A binder for prophage minor tail protein Z (GPZ) has to solve two chemical problems at once: covering greasy helical surfaces fringed with charges, and satisfying the backbone hydrogen bonds of a strand edge. All structures and binding effects here came from computation and should not be taken as experimental results.

The target sequence: MIGVKVEATGINEVINTLGKYESELPSCISRAINRSLEMVKTEQIRKTTESYFAQKSKLLSSVNVFKTSKSNLTGSIISNGRVIGLDHFKLNPKTRTKGKIVQTAVKKGGYKSLPNAFIAYKNGHLGAFERTGKFITKNGRKRETIKRLMSVSAPQMLGNLSILEYLQGYADEKFRMRLEHEINRVIGV

The starting minibinder: MSVRERARDQLLAFLFELHDGRSAGARRYPADRGARLELPSDYDPDELRRARRAFARRLRRRLEAEA

Co-folded model of the target and the binder:
Amino acid sequence: MIGVKVEATGINEVINTLGKYESELPSCISRAINRSLEMVKTEQIRKTTESYFAQKSKLLSSVNVFKTSKSNLTGSIISNGRVIGLDHFKLNPKTRTKGKIVQTAVKKGGYKSLPNAFIAYKNGHLGAFERTGKFITKNGRKRETIKRLMSVSAPQMLGNLSILEYLQGYADEKFRMRLEHEINRVIGV
Amino acid sequence: MSVRERARDQLLAFLFELHDGRSAGARRYPADRGARLELPSDYDPDELRRARRAFARRLRRRLEAEA
């Protein structure tokens, strides 16, 4: 009956050991989540630049990571930003060129023609513009007003539904990996 | 297998079981507001403590029934 005594003793020791590490669990979970958030942020930007001609720096500047603590075990990645001018994406031609239709590409996969658009520098910045059909008087001359052409925002690109669906699976995988790592380290096995 | 190795295995089993009912959340706002990706799972520390203790009680009953 030696096996029965060892198993009963082993059960109590396992249960007591679980209780011993209870106070460390929030910290292990917190570190696992926070490490996973950094990995997911990097992967989200990578997947976004695979689909869009967006600059990585523009995407990065829109992203805030909200890390967990032991008292708040929710972590998040939040992107904020307004729509972005077409000049931050592909434009052809890069200067006003008579007889050439302006073409733009926001998503990878081809150019789109903008027959009513023109390229200009305004306030030191390149842009694509269209005339509005509205006129004002400036310096004794009539001038048609123009509007800058805009596209998507960083949140719209980063929040692409296919990308988000992929990232949910990626995040779950990375969290499980990091959680196992943290538990192994704390228990010392 | 050592007691610590068995405890580690049971602790991971508990944590993965707790996580299985939860997945990383994603939320999208209209274009003029923002997008949110909530990753990974969220845990309430009091809920975690209660769940671990319930898991330990279930584990004890299972192991005692096997003995």

The binder had two helices with two strands between them. Swapped residues below are always the binder's, and the partners they touch are the target's.

In a word, the prediction for the first candidate, Leu15Ala+Leu37Lys+Ala56Asn, was worse, and by far. Leu15 had rested against target Leu179 and Ile183, Leu37 had met Leu164 and Leu167, and Ala56 had grazed Ile15. The candidate could not be placed reliably, so I can only suspect that shrinking one leucine and charging another spoiled hydrophobic packing.

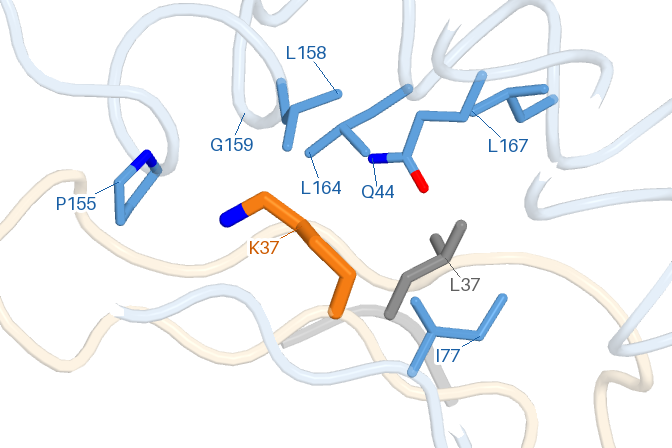
Leu37Lys near target Ile77, Leu164 and Leu167, with the old side chain gray, the new one orange and target residues blue. These views use one predicted model apiece and draw its polar contacts as dashes; the text follows the consensus of the predictions, so the two can differ.

In the modelled complex, Arg4Lys+Gly25Ala+Ala35Trp enhanced affinity, and it became the best design so far. Lys4 hydrogen-bonded to the backbone of target Ile187, which Arg4 had only brushed. Trp35 gave up alanine's backbone bond to Ser79 but spread over Gln44, Ile77 and Leu164, plausibly burying more surface. Position 25 still just skimmed Gln168.

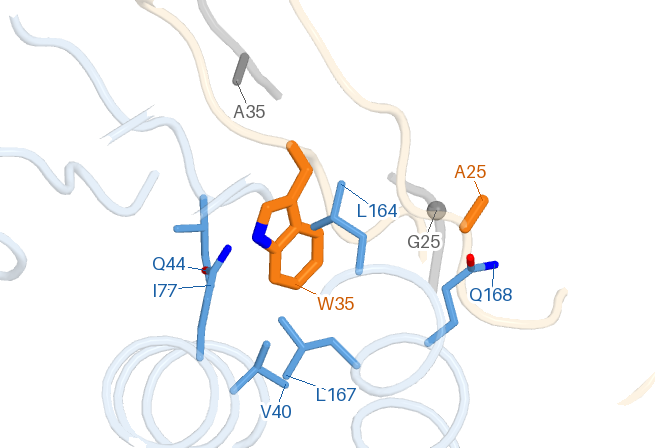
Ala35Trp and Gly25Ala near target Gln44, Ile77, Leu164 and Gln168.

After Pro40Arg+Asp42Glu, predicted binding was better than that of the best design so far, and both swaps were kept. Position 40 moved from target Phe175 to Thr74, while neither acid at 42 held a steady contact. Removing proline may have let the second strand settle.

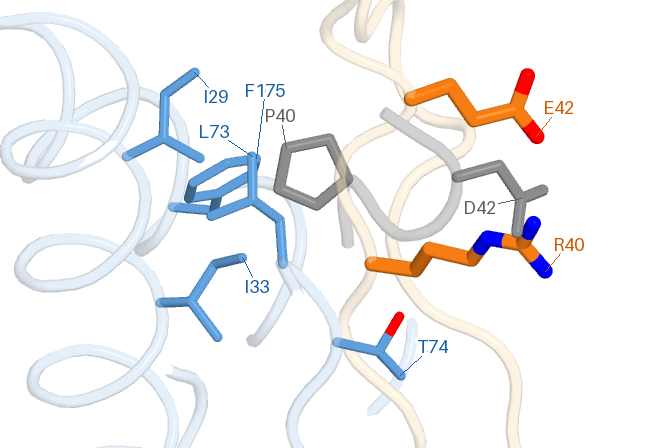
Pro40Arg and Asp42Glu near target Thr74 and Phe175.

For Leu37Ser+Ser41Asn, the computed verdict was strongly unfavorable. The strand slid along the target, with position 37 switching its backbone partner from Ile77 to Ser79, and 41 from Leu73 to Gly75. Ser37 lost leucine's contacts with Val40 and Leu167, and Asn41 pressed a polar amide against Ile33, perhaps at a cost.

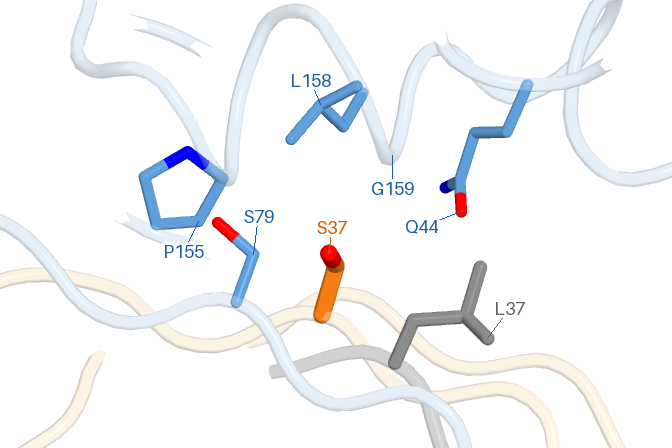
Leu37Ser near target Ser79 and Pro155.

My summary of the prediction for Ser23Arg+Ser41Asp+Leu59Pro would be much worse. The pose shifted, setting Asp41 against hydrophobic target Ile33. Arg23 lacked serine's backbone bond to Asp172 and its contact with Phe175. Pro59 let go of Ile11 and probably disturbed the binder's second helix.

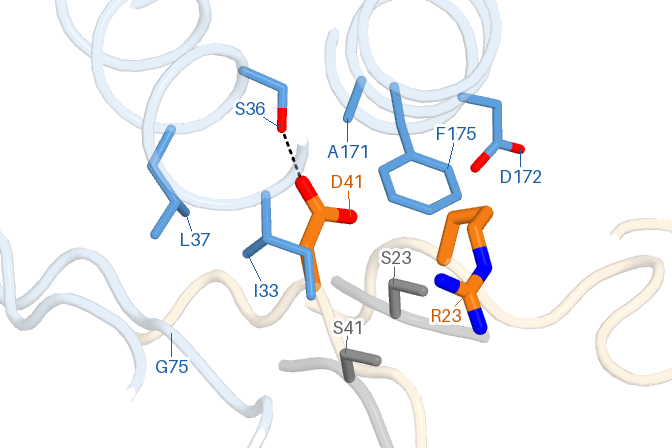
Ser41Asp and Ser23Arg near target Ile33, Gly75, Asp172 and Phe175.

Val3Ile+Ser23Val+Arg52Ile reduced the modelled affinity. Ile3 shifted toward target Gly10 and Ile11, and Val23 kept serine's contacts. Ile52 lay against Tyr21, Glu22 and Leu25, abandoning arginine's salt bridge to Glu22 and its reach to Ile15, Leu18 and Gly19. Leaving that patch may have hurt.

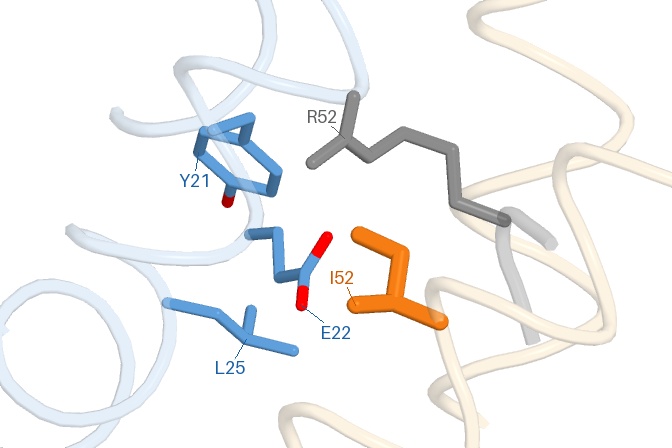
Arg52Ile near target Tyr21, Glu22 and Leu25.

With Leu37Ser+Arg52Leu+Ala56Arg, predicted binding surpassed the best design so far, and all three swaps were carried forward. Leu52 lost the salt bridge too, but Arg56, where alanine had touched only target Ile15, covered Ile15, Leu18 and Gly19 and hydrogen-bonded to the Ile15 backbone. It seemed to inherit much of Arg52's job. The strand slid again, pairing Ser37 with Ser79, so that slide was not necessarily harmful.

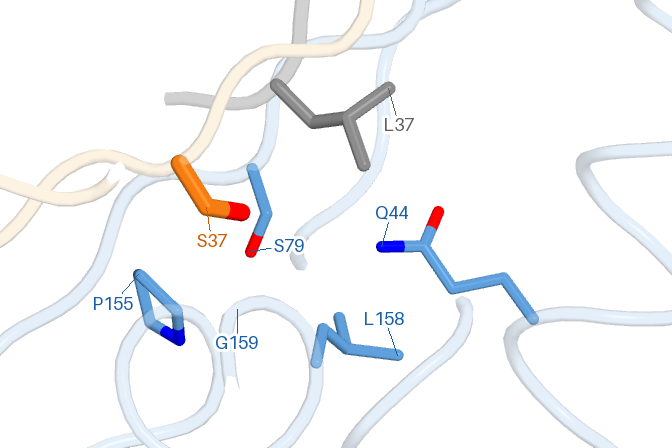
Leu37Ser near target Ser79, Pro155 and Leu158.

Looking at Glu5Lys+Arg53Lys+Ala67Val, the computed verdict was neutral, and it was not adopted. Lys5 and Val67 turned glancing approaches into contacts with target Val189 and Val4, respectively, while Lys53 dropped arginine's salt bridge to Glu22. These may have cancelled out.

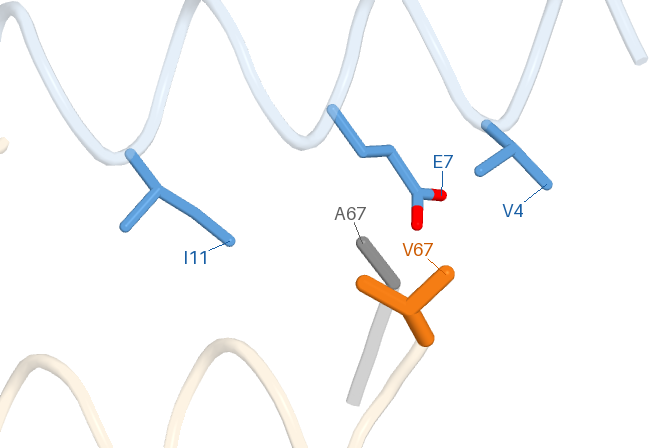
Ala67Val near target Val4, Glu7 and Ile11.

If I had to sum up Ser23Val+Leu63Val, it was predicted to be worse. Val23 found target Ala171 and Phe175 where serine had no steady partner, and Val63 added Ala8 while retaining Ile11. Those gains do not explain the result, though binder Ala24 and Arg28 lost hydrogen bonds to Gln168 and Gln156.

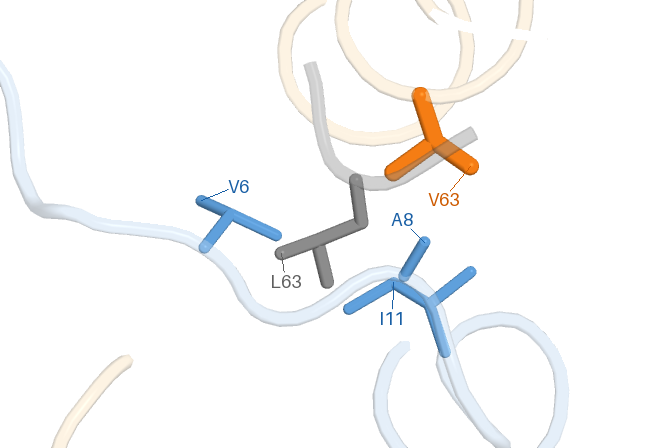
Leu63Val near target Ala8 and Ile11.

In the complex, Ala7Leu+Arg27Leu+Tyr43Met lowered the expected affinity. Leu7 extended from target Thr17 to Leu18 and Tyr21, and position 27 lost only a faint touch on Leu164. Met43 retained Ile29 and Leu73 but missed Ile33 and Phe175, suggesting that a flexible chain filled this hollow less well than a ring.

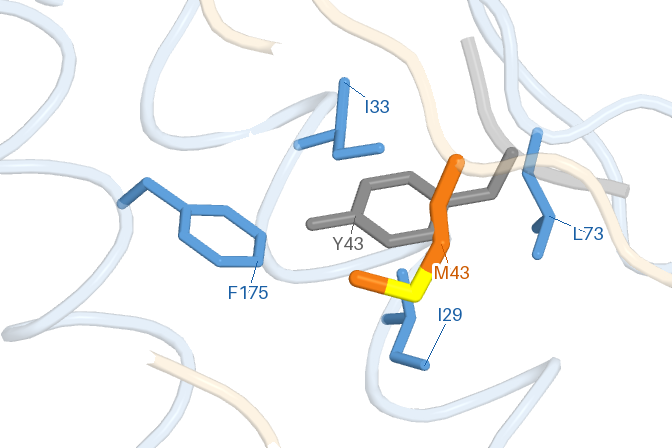
Tyr43Met among target Ile29, Ile33, Leu73 and Phe175.

After Val3Phe+Trp35Tyr+Ser41Thr, modelled binding fell far below the best design so far. Phe3 added target Gly10, and Thr41 brought another polar side chain against Ile33. Tyr35 kept the backbone bond to Gly81 but left Ser153, Pro155 and Gln156, which the broader indole had covered since the strand slid, a plausible source of the loss.

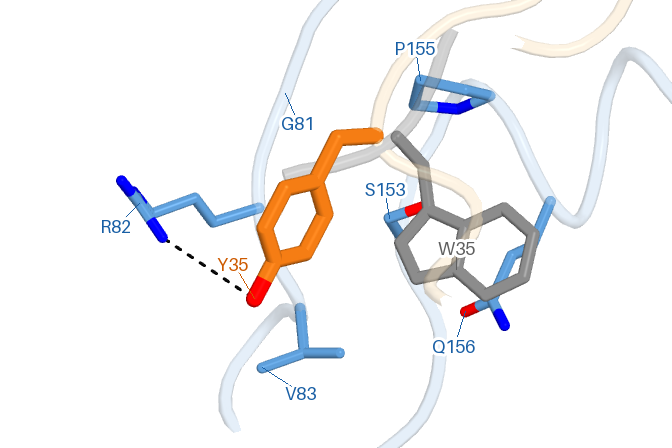
Trp35Tyr near target Gly81, Ser153, Pro155 and Gln156.

On Arg27Lys+Ser37Asn+Leu63Met, the predicted verdict was unfavorable. Lys27 lost a marginal contact, Asn37 matched serine at target Ser79 and Pro155, and Met63 added Asn12 to Ile11. Little there accounts for the decline, although binder Arg28 again released Gln156.

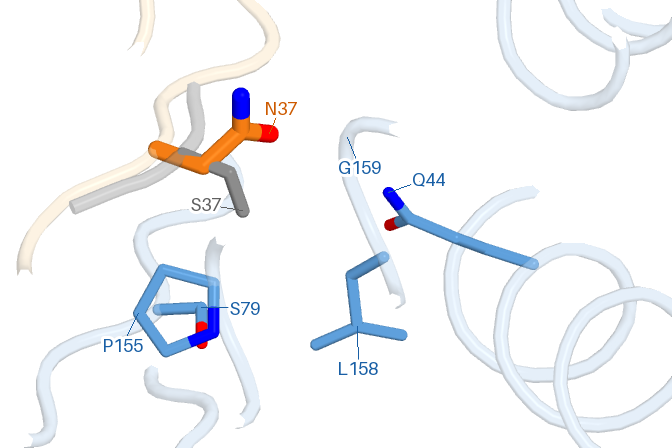
Ser37Asn near target Ser79 and Pro155.

For Leu11Glu+Phe16Ile+Leu48Ala, the short version of the prediction was far worse. Glu11 kept target Leu18 but lost Leu25 and Ile183, placing a charge in greasy surroundings. Ile16 no longer reached Arg176 or Leu179, and Ala48 scarcely spanned the gap to Leu25 and Ile29. Both binder helices probably lost useful burial.

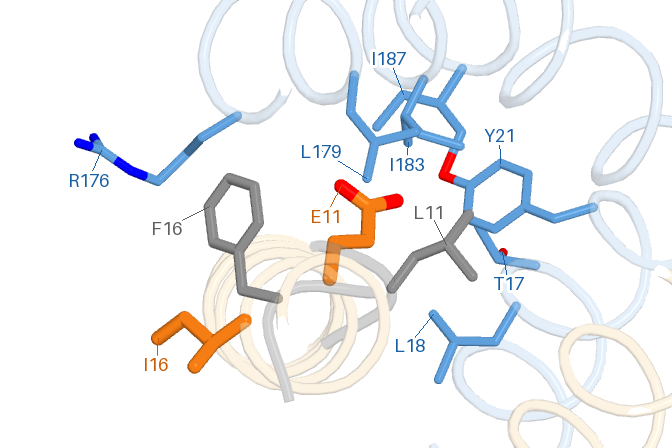
Leu11Glu and Phe16Ile near target Leu18, Arg176, Leu179 and Ile183.

Leu11Val+Ser41Leu+Arg49Phe left the modelled affinity about unchanged and was set aside. Val11 withdrew from target Leu18, Leu25 and Ile183, and Phe49 traded Glu22 for Pro26. Leu41 kept the backbone bond to Gly75 and gained target Ile33 and Leu37, a hydrophobic match that may have offset the losses.

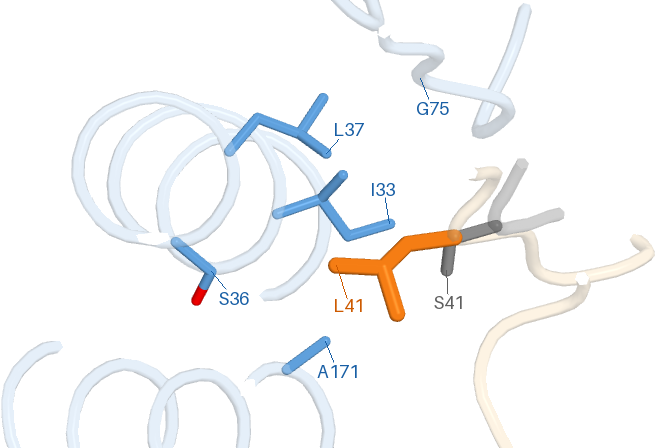
Ser41Leu near target Ile33, Leu37 and Gly75.

With Arg27Leu+Tyr43Met, predicted binding was far weaker than that of the best design so far. Met43 kept its backbone bond to target Leu73 but otherwise held only Ile29. Since Arg27 had hardly touched the target, I suspect the missing ring. Ala7Leu, absent here, may have cushioned this pair earlier.

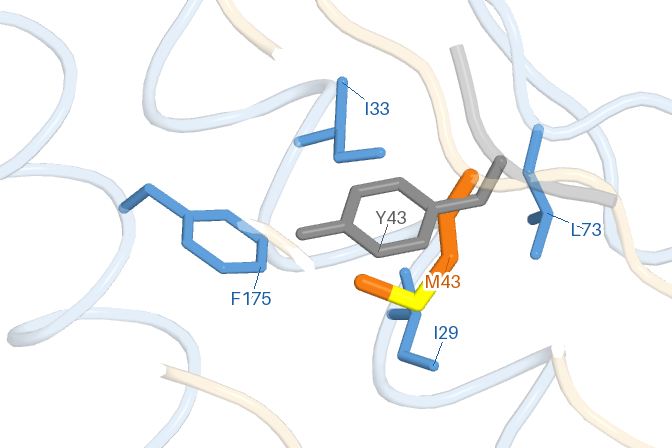
Tyr43Met near target Ile29, Ile33, Leu73 and Phe175.

Turning to Arg8Leu+Trp35Val+Glu42Tyr, the computed verdict was heavily unfavorable. Leu8 added target Ile183 but could not make arginine's hydrogen bond to Asn184. Val35 retained Pro155 and Gln156 while losing Ser153 and the Gly81 backbone bond, and Tyr42 stayed on Thr74. The lost bonds plausibly outweighed the added grease.

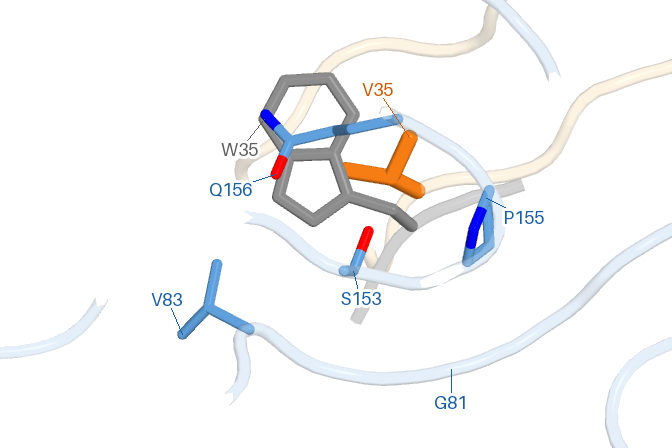
Trp35Val near target Gly81, Ser153, Pro155 and Gln156.

The best design overall carried Arg4Lys+Gly25Ala+Ala35Trp+Leu37Ser+Pro40Arg+Asp42Glu+Arg52Leu+Ala56Arg. It was predicted to bind far better than the start, with a confidently modelled interface.

Its sequence: MSVKERARDQLLAFLFELHDGRSAAARRYPADRGWRSELRSEYDPDELRRALRAFRRRLRRRLEAEA

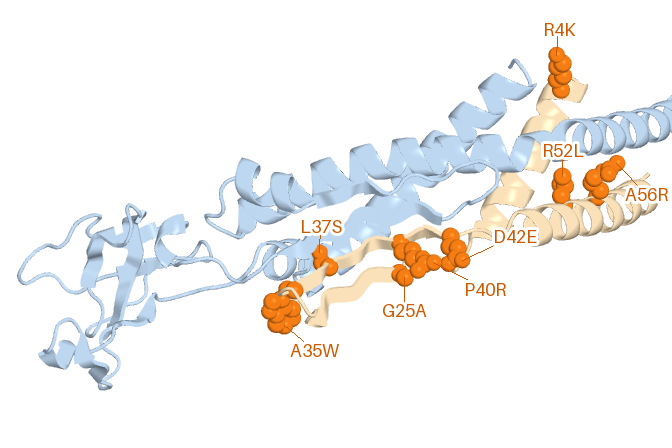
The whole final complex, with the target pale blue, the binder pale orange and side chains that differ from the start as orange spheres.

Swaps always came in groups, so the lessons for single positions are inferences. The predictions favored hydrophobic side chains at binder positions 11, 15, 16 and 48, facing target Leu18, Leu25, Ile29, Leu179 and Ile183. They favored a second strand paired along target Gly75 to Gly81, with tryptophan at 35 over Pro155, serine at 37, and tyrosine at 43 between Ile33 and Phe175. Around that core they favored long basic side chains: Lys4, Arg8 and Arg56 bonding to target Ile187, Asn184 and Ile15, and Arg40 in place of proline. They disfavored designs with smaller residues at 35, methionine at 43, valine at 23, a charge at 11, proline in the second helix, or polar side chains larger than serine at 41.